Engineer: The binder covers a patch of helix and neighbouring loops on C-type lectin lectoxin-Phi1-like isoform X1, from Mizuhopecten yessoensis.

The target sequence is: MARLHFTFLALKFVIFGLGWHHTEAIAKCRDGWIQYEQSCYLFVTSSETWVEHMQHCIDVDGHLATVNNAAENSFLEAEVQRRRVSFWIGGTDIDKNNTWVWIEDNTPLPMPPCGRSNNFCAWGEDEPNNLHRHQHCLELNIYVHWNDNECTLSRGAICEAKPKPHGHWITLG

The starting minibinder, our first baseline, is: DEPQESRERLVLRLDIVERLVSRSAFVDEEARADLRRAVDLVREGLGDGDVEADPEALEELRRQASAALRAFFEARRRFRR

Predicted structure:
């Protein structure tokens, strides 16, 4: 009785332990999304405005990509070059002119000068030049890294989302 | 900030919130109604598209539009849990 009961509990614990480890330790991206480090990216090549793509990314339970470090930026720019398409990402100054933020979380976008040890950014050699006055959205440009441009221009887009445990992808829209 | 540029960005923010509210299924109807009301109030404050507005009035409208956009993202985070 006690011996059999203990053996039964031990068997259950081992099975649950293995299953639990397997399901919780593996977070992955949905089909069609590319994983890099702790994020999933969807490269949408259909040509739409920044606002259309922002809505699109939200509809698929993501957001327009944020670029938080040089390694992430290098990964995304390599995909831009491979696809030969400029992509909208989540940077904008629509709230206050020349004050760039990531729309998803309203955190500051790094500004020039780029390449200093304390200041990651990837703006093209020229500073974002507000002389165009209508350029309030950020793109990864195939020629000029980070570039401000008119939000109504049609580009591709990069959506970002976190990996989730297998079977937890819930479509919100 | 130049007043005309500030107005253009404000209109863009309102268009964003309006689109997001209208198309996103994860925002419940109470939150949707509140956000739509906020957008309507800011548009009423802007008026007929006069490019020369009181700078203090524009700044208040900017804060209200920014708050509406932030409220949308908060509602989204609450829905996603």
């Amino acid at each position: 009785m006690a011996r059999l009961h203990f053996t039964f509990l031990a068997l259950k614990f081992v099975i649950f332990g293995l299953g639990w480890h397997h399901t919780e330790a593996i977070a992955k991206c949905r089909d069609g999304w590319i994983q890099y480090e702790q994020s999933c990216y969807l490269f949408v090549t259909s040509s739409e405005t920044w606002v259309e793509h922002m809505q699109h990314c939200i509809d698929v339970d993501g957001h327009l990509a944020t670029v938080n470090n040089a390694a992430e930026n290098s990964f995304l720019e390599a995909e831009v070059q491979r696809r030969r398409v400029s992509f909208w990402i989540g940077g904008t100054d629509i709230d206050k002119n020349n004050t760039w933020v990531w729309i998803e979380d309203n955190t500051p976008l790094p500004m020039p000068p780029c390449g200093r040890s304390n200041n990651f950014c990837a703006w093209g050699e020229d500073e974002p030049n507000n002389l165009h006055r209508h350029q309030h959205c950020l793109e990864l440009n195939i020629y000029v890294h980070w570039n401000d441009n008119e939000c109504t221009l049609s580009r591709g887009a990069i959506c970002e989302a976190k990996p989730k445990p297998h079977g937890h992808w819930i479509t919100l829209g | 900030d130049e007043p005309q540029e500030s107005r253009e960005r404000l209109v863009l923010r309102l268009d964003i919130v309006e689109r997001l509210v209208s198309r996103s299924a994860f925002v419940d109807e109470e939150a949707r109604a509140d956000l739509r009301r906020a957008v309507d109030l800011v548009r009423e404050g802007l008026g007929d598209g006069d490019v020369e507005a009181d700078p203090e009035a524009l700044e208040e409208l900017r804060r209200q539009a920014s708050a509406a956009l932030r409220a949308f993202f908060e509602a989204r985070r609450r829905f996603r849990r």

How do they meet?

Analyst: The binder's first and third helices lie across the target's hydrophobic Val51, Met54, Ile58, Ile94 and Ile103 and its acidic Asp95 and Glu104. However believable, all structures and binding effects here are computed, not measured.

Engineer: What does p.Asp1Asn/p.Glu5Tyr/p.Arg76Phe do to the binder? Asp1 touches target Asn97, while Glu5 and Arg76 form salt bridges with target Arg133 and Glu104.

Analyst: Predicted affinity falls sharply, and no reliable bound arrangement emerges. Removing charge pairs at both ends of the interface may be responsible.

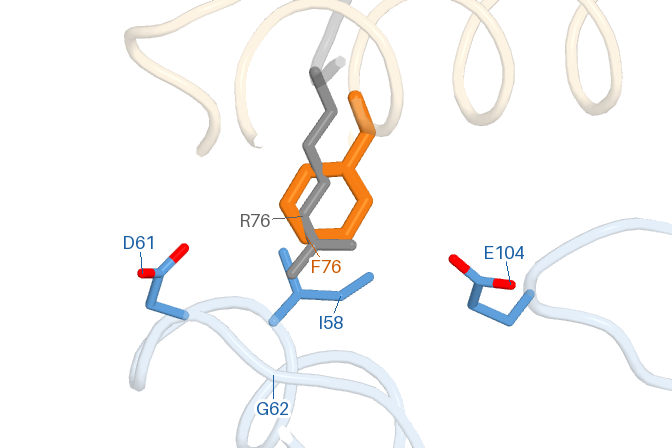
Substitution p.Arg76Phe near target Ile58 and Glu104, with the old side chain gray, the new one orange and target residues blue. Dashes in these pictures mark polar contacts in a single prediction; only those that persist from model to model count as bonds in the text.

Engineer: And p.Arg63Gln, at a third-helix position with no lasting target contact?

Analyst: It is predicted to be tolerated, leaving the baseline as it is. Glutamine finds no steady partner either, probably explaining the indifference.

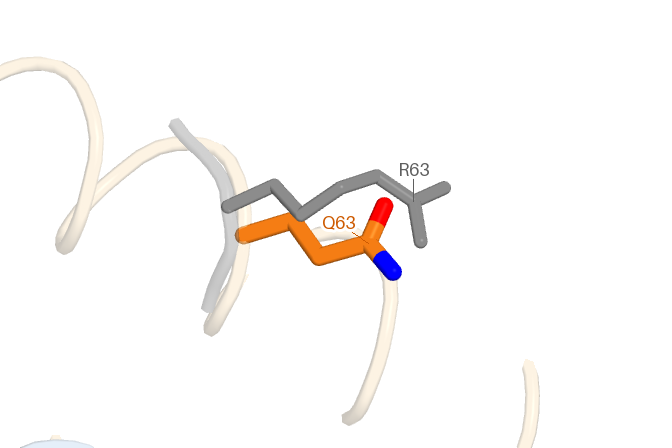
Substitution p.Arg63Gln, with no target residue close enough to draw.

Engineer: What about p.Ile16Leu/p.Arg19Ser in the first helix? Ile16 rests against target Val51 and Met54, and Arg19 touches target Val51 and pairs with Glu52.

Analyst: This design is a poorer predicted binder. Leu16 also reaches target Trp50, but Ser19 only grazes the surface, so the lost arginine contacts may outweigh that gain.

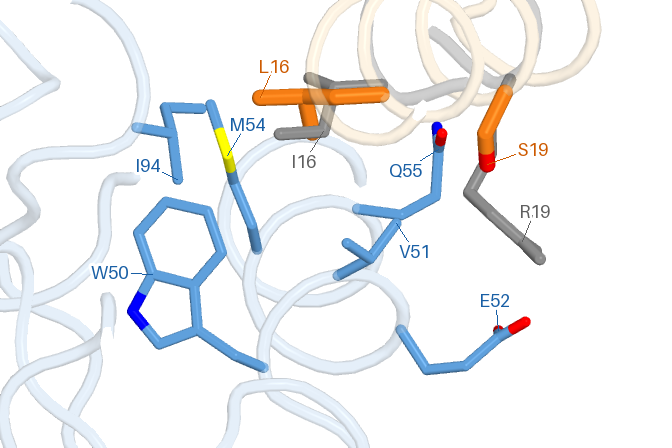
Substitutions p.Ile16Leu/p.Arg19Ser near target Trp50, Val51 and Glu52.

Engineer: How about p.Ile16Arg/p.Leu20Thr? Both old residues touch target Met54, and Leu20 also meets target Ile58.

Analyst: The pair is predicted to be severely damaging, and the binder cannot be placed with confidence. A long charged chain and a small polar one probably suit this hydrophobic patch poorly.

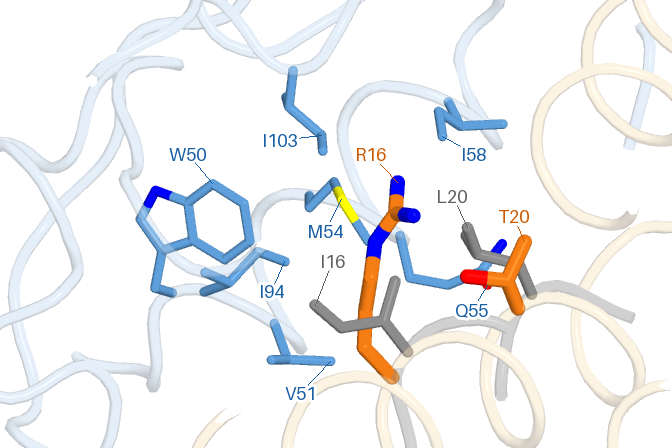
Substitutions p.Ile16Arg/p.Leu20Thr laid onto the earlier pose, near target Val51, Met54 and Ile58.

Engineer: And p.Ile16Gln/p.Arg23Tyr, changing that isoleucine and an arginine lying against target Gln55?

Analyst: Predicted affinity falls steeply. Without a dependable pose, contacts cannot tell us which substitution is responsible.

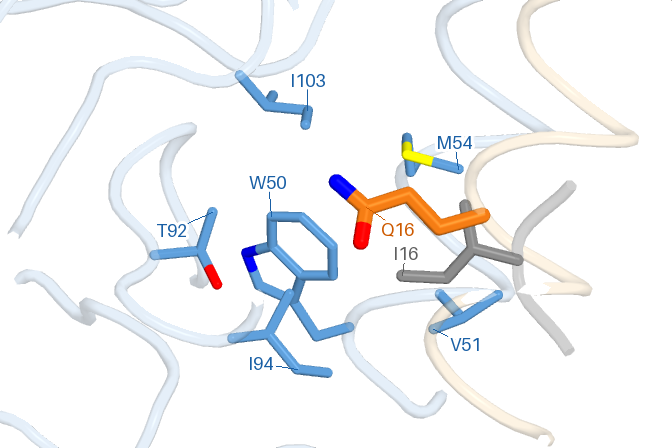
Substitution p.Ile16Gln among target Trp50, Val51, Met54 and Ile94.

Engineer: In the third helix, Phe73 sits against target Ile103 and Glu104. What does p.Phe73Tyr do?

Analyst: It is predicted to be damaging. Tyr73 keeps only target Ile103, and binder Arg70 loses target Asn106. The added hydroxyl may disturb how the ring sits on this loop.

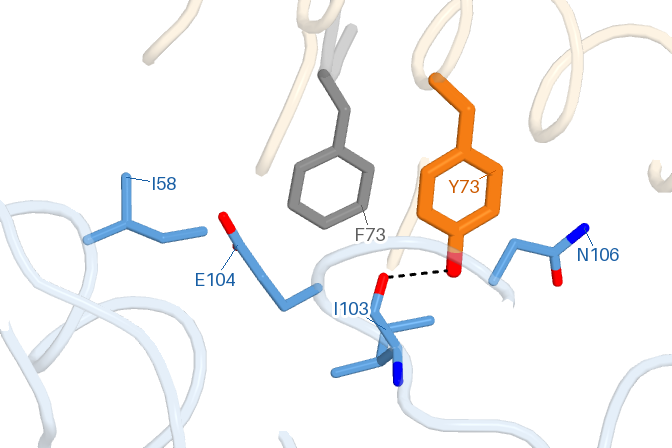
Substitution p.Phe73Tyr beside target Ile103, Glu104 and Asn106.

Engineer: A turn away, Leu69 only brushes target Ile103. What comes of p.Leu69His?

Analyst: Predicted affinity rises greatly, and this becomes the baseline. His69 lies against target Asp95 and the binder shifts: Ile16 gains target Trp50 and Ile94, and Arg19 hydrogen-bonds to target Gln55. A polar ring plausibly suits the acidic loop better than leucine, though the repositioning may matter as much.

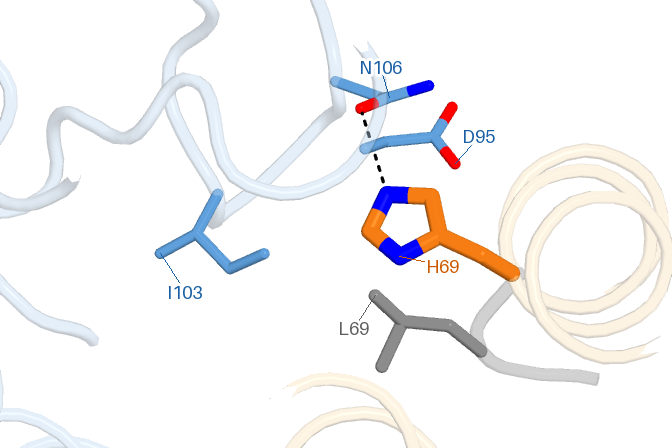
Substitution p.Leu69His near target Asp95, Ile103 and Asn106.

Engineer: What of p.Phe73Met/p.Arg76Gln? Phe73 now covers target Ile103, Asp105 and Asn106, while Arg76 holds both the backbone and carboxylate of target Glu104.

Analyst: That makes a much poorer predicted binder. Met73 touches just target Glu104, and Gln76 has no steady partner. Losing both the broad ring and the charge probably loosens the hold on this loop.

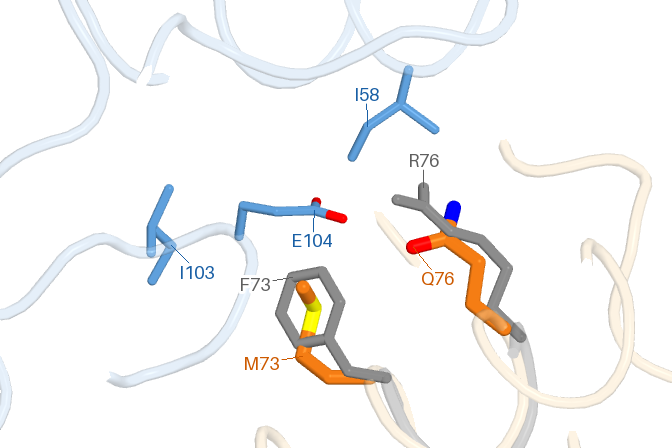
Substitutions p.Phe73Met/p.Arg76Gln near target Ile103 and Glu104, with the old binder laid onto the new pose.

Engineer: And p.Arg13Phe/p.Arg19Val? Arg13 pairs with target Asp95 and hydrogen-bonds to that loop's backbone; Arg19 engages target Val51, Glu52 and Gln55.

Analyst: Together they are predicted to be advantageous, and both join the baseline. Phe13 rests on target Ile94 and Asp95, and Val19 on target Met54 and Gln55. Nonpolar packing may more than repay the lost salt bridges, whose charges are costly to take out of water.

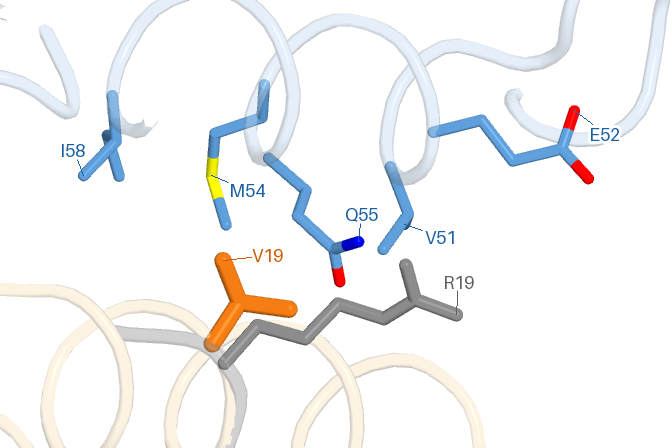
Substitution p.Arg19Val near target Glu52, Met54 and Gln55.

Engineer: Consider p.Leu12Glu/p.Ile16Phe/p.Arg76Leu. Leu12 touches target Ile94 and Cys151, Ile16 sits in the hydrophobic patch, and Arg76 still holds target Glu104.

Analyst: Predicted affinity falls heavily, with no trustworthy pose. A buried charge, crowding and a lost salt bridge are all possible causes.

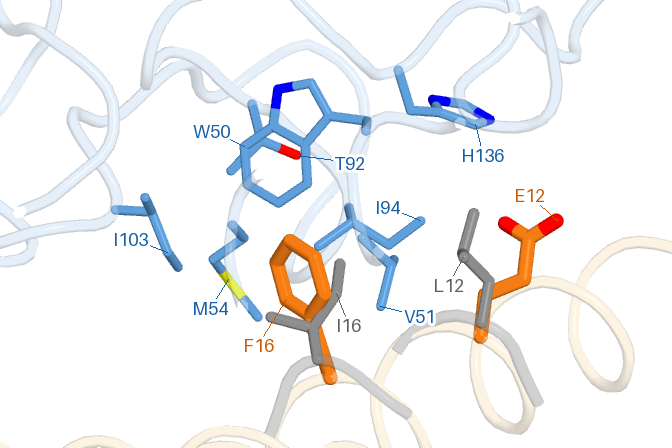
Substitutions p.Leu12Glu/p.Ile16Phe near target Trp50, Met54, Ile94 and His136.

Engineer: What about p.Ile16Ala/p.Leu20Gln/p.Asp34Arg? Ile16 contacts target Trp50, Val51, Met54, Ile94 and Ile103. Binder Leu20 touches target Ile103, and Asp34, in the binder's second helix, has no stable contact.

Analyst: It is a better predicted binder and becomes the baseline. Ala16 and Gln20 both touch target Met54, Gln20 hydrogen-bonds to the target's Ile103 backbone, and Arg34 stays unengaged. The new bond may offset alanine's reduced packing, but no substitution can be credited individually.

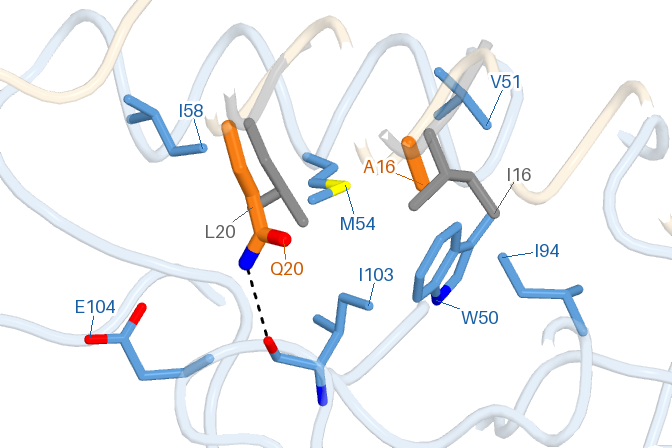
Substitutions p.Ile16Ala/p.Leu20Gln near target Met54 and Ile103.

Engineer: Arg62, in the third helix, forms a salt bridge with target Asp95. How does p.Arg62His fare?

Analyst: Predicted affinity falls. His62 touches that aspartate and bonds to its backbone, but a mostly neutral ring apparently cannot replace the charge pair.

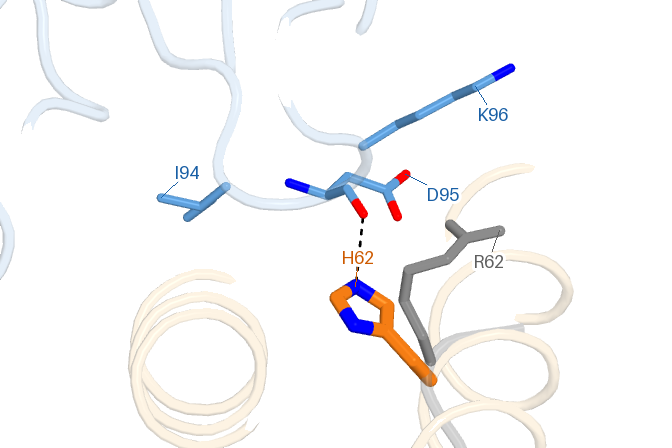
Substitution p.Arg62His beside target Ile94, Asp95 and Lys96.

Engineer: And p.Phe13Arg/p.Asp15Met/p.Gln20Leu? Phe13 covers target Ile94 and Asp95, binder Asp15 skims target Val51, and Gln20 makes its backbone bond.

Analyst: The combination is predicted to be highly damaging. Arg13 regains its salt bridge and Met15 meets target Val51, but Leu20 cannot make glutamine's hydrogen bond. Losing that bond and the aromatic ring may dominate.

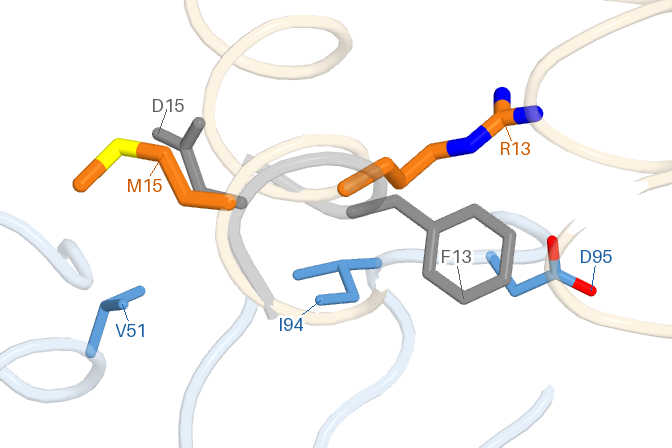
Substitutions p.Phe13Arg/p.Asp15Met near target Val51, Ile94 and Asp95.

Engineer: What if that same ring is replaced alone, with p.Phe13Asp?

Analyst: The result is a poorer predicted binder. Asp13 keeps the same neighbours but brings negative charge beside target Asp95, which loses its bridge to binder Arg62. Repulsion is a likely cause.

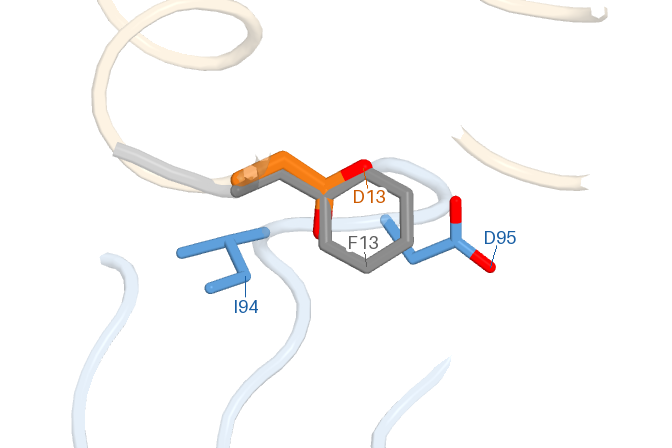
Substitution p.Phe13Asp beside target Ile94 and Asp95.

Engineer: How about p.Glu2Asp/p.Phe13Tyr/p.His69Leu? Glu2 has no regular partner, Phe13 sits as before, and His69 now only grazes target Ile103 and Asn106.

Analyst: Predicted affinity falls a long way. Asp2 pairs with target Arg133, Tyr13 keeps the ring's contacts, and Leu69 skims target Ile103. These contacts explain little, though undoing the earlier histidine gain is a reasonable suspect.

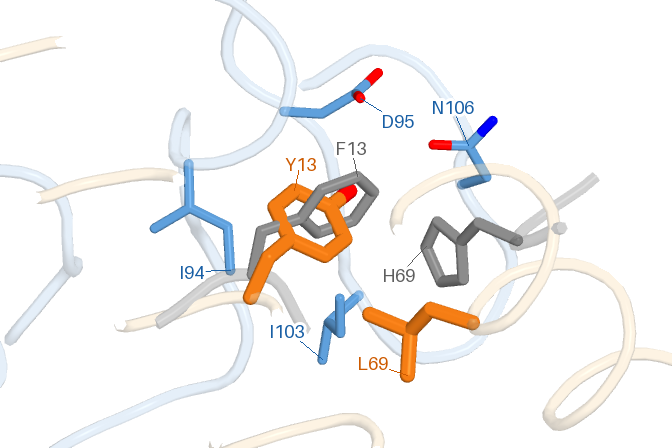
Substitutions p.Phe13Tyr/p.His69Leu near target Ile94, Asp95 and Ile103.

Engineer: And p.Phe73Trp/p.Arg76Lys? Phe73 lies along target Glu104, Asp105 and Asn106, with Arg76 bonded to that glutamate.

Analyst: This is predicted to be damaging. Trp73 keeps the same partners, whereas Lys76 holds none steadily. Positive charge alone may be insufficient without arginine's reach and branched hydrogen-bonding group.

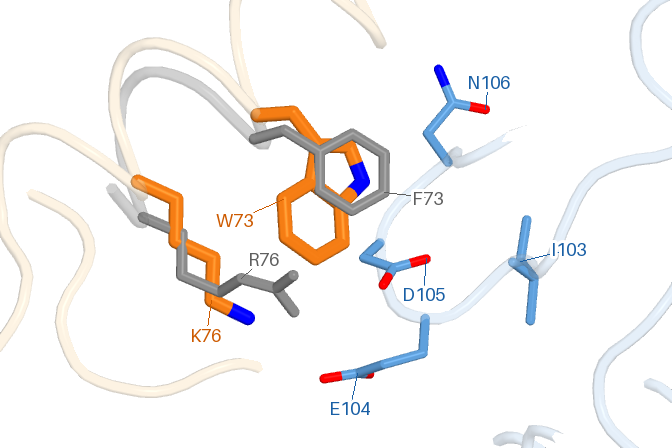
Substitutions p.Phe73Trp/p.Arg76Lys near target Glu104, Asp105 and Asn106.

Engineer: What about p.Glu5Lys/p.Asp15Glu? Glu5 touches target Arg133 and His134, and binder Asp15 hardly reaches target Val51.

Analyst: Predicted affinity is essentially unchanged, so the baseline stays. Lys5 keeps target His134 and bonds to the target's His132 backbone, while Glu15 remains marginal. This edge seems able to accommodate either charge.

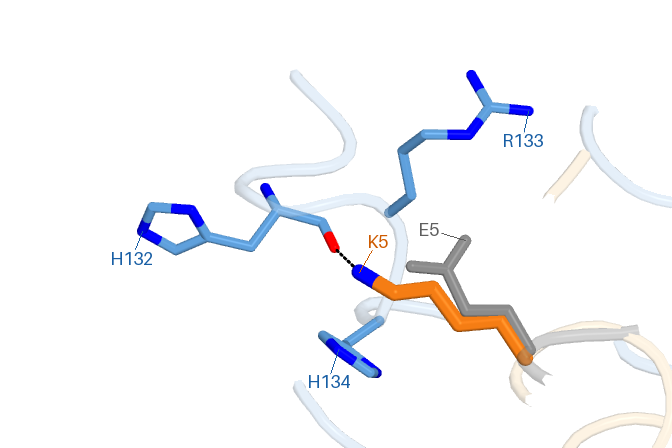
Substitution p.Glu5Lys beside target His132, Arg133 and His134.

Engineer: Which design comes out best overall?

Analyst: The one carrying p.Arg13Phe/p.Ile16Ala/p.Arg19Val/p.Leu20Gln/p.Asp34Arg/p.Leu69His. It is a far better predicted binder than the start, with a confidently modelled interface.

Its sequence is: DEPQESRERLVLFLDAVEVQVSRSAFVDEEARARLRRAVDLVREGLGDGDVEADPEALEELRRQASAAHRAFFEARRRFRR

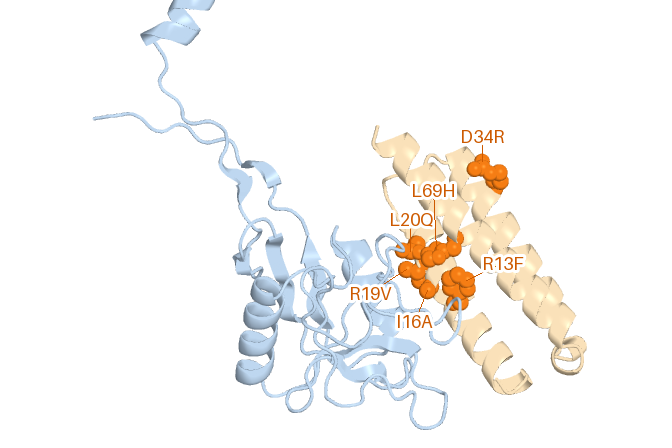
The final complex, with the target pale blue, the binder pale orange and side chains that differ from the start as orange spheres.

Engineer: So what does this target want from a binder?

Analyst: Along the first helix, the predictions favor nonpolar packing: Leu12 on target Cys151, Phe13 on target Ile94, and compact Ala16 and Val19 on target Met54. Binder Arg9 and Gln20 add hydrogen bonds to the target's loop backbones. The substitutions in this helix arrive in groups, so their individual worth is uncertain.

In the third helix, they favor Arg62 and Arg76 opposite target Asp95 and Glu104, phenylalanine at 73, and histidine over leucine at 69, the clearest single gain despite its faint final contacts. They argue against aspartate at 13, histidine at 62 and tyrosine at 73. On the weaker evidence of combined substitutions, they also discourage replacing Arg76 or putting an aromatic, charged or polar side chain at 16.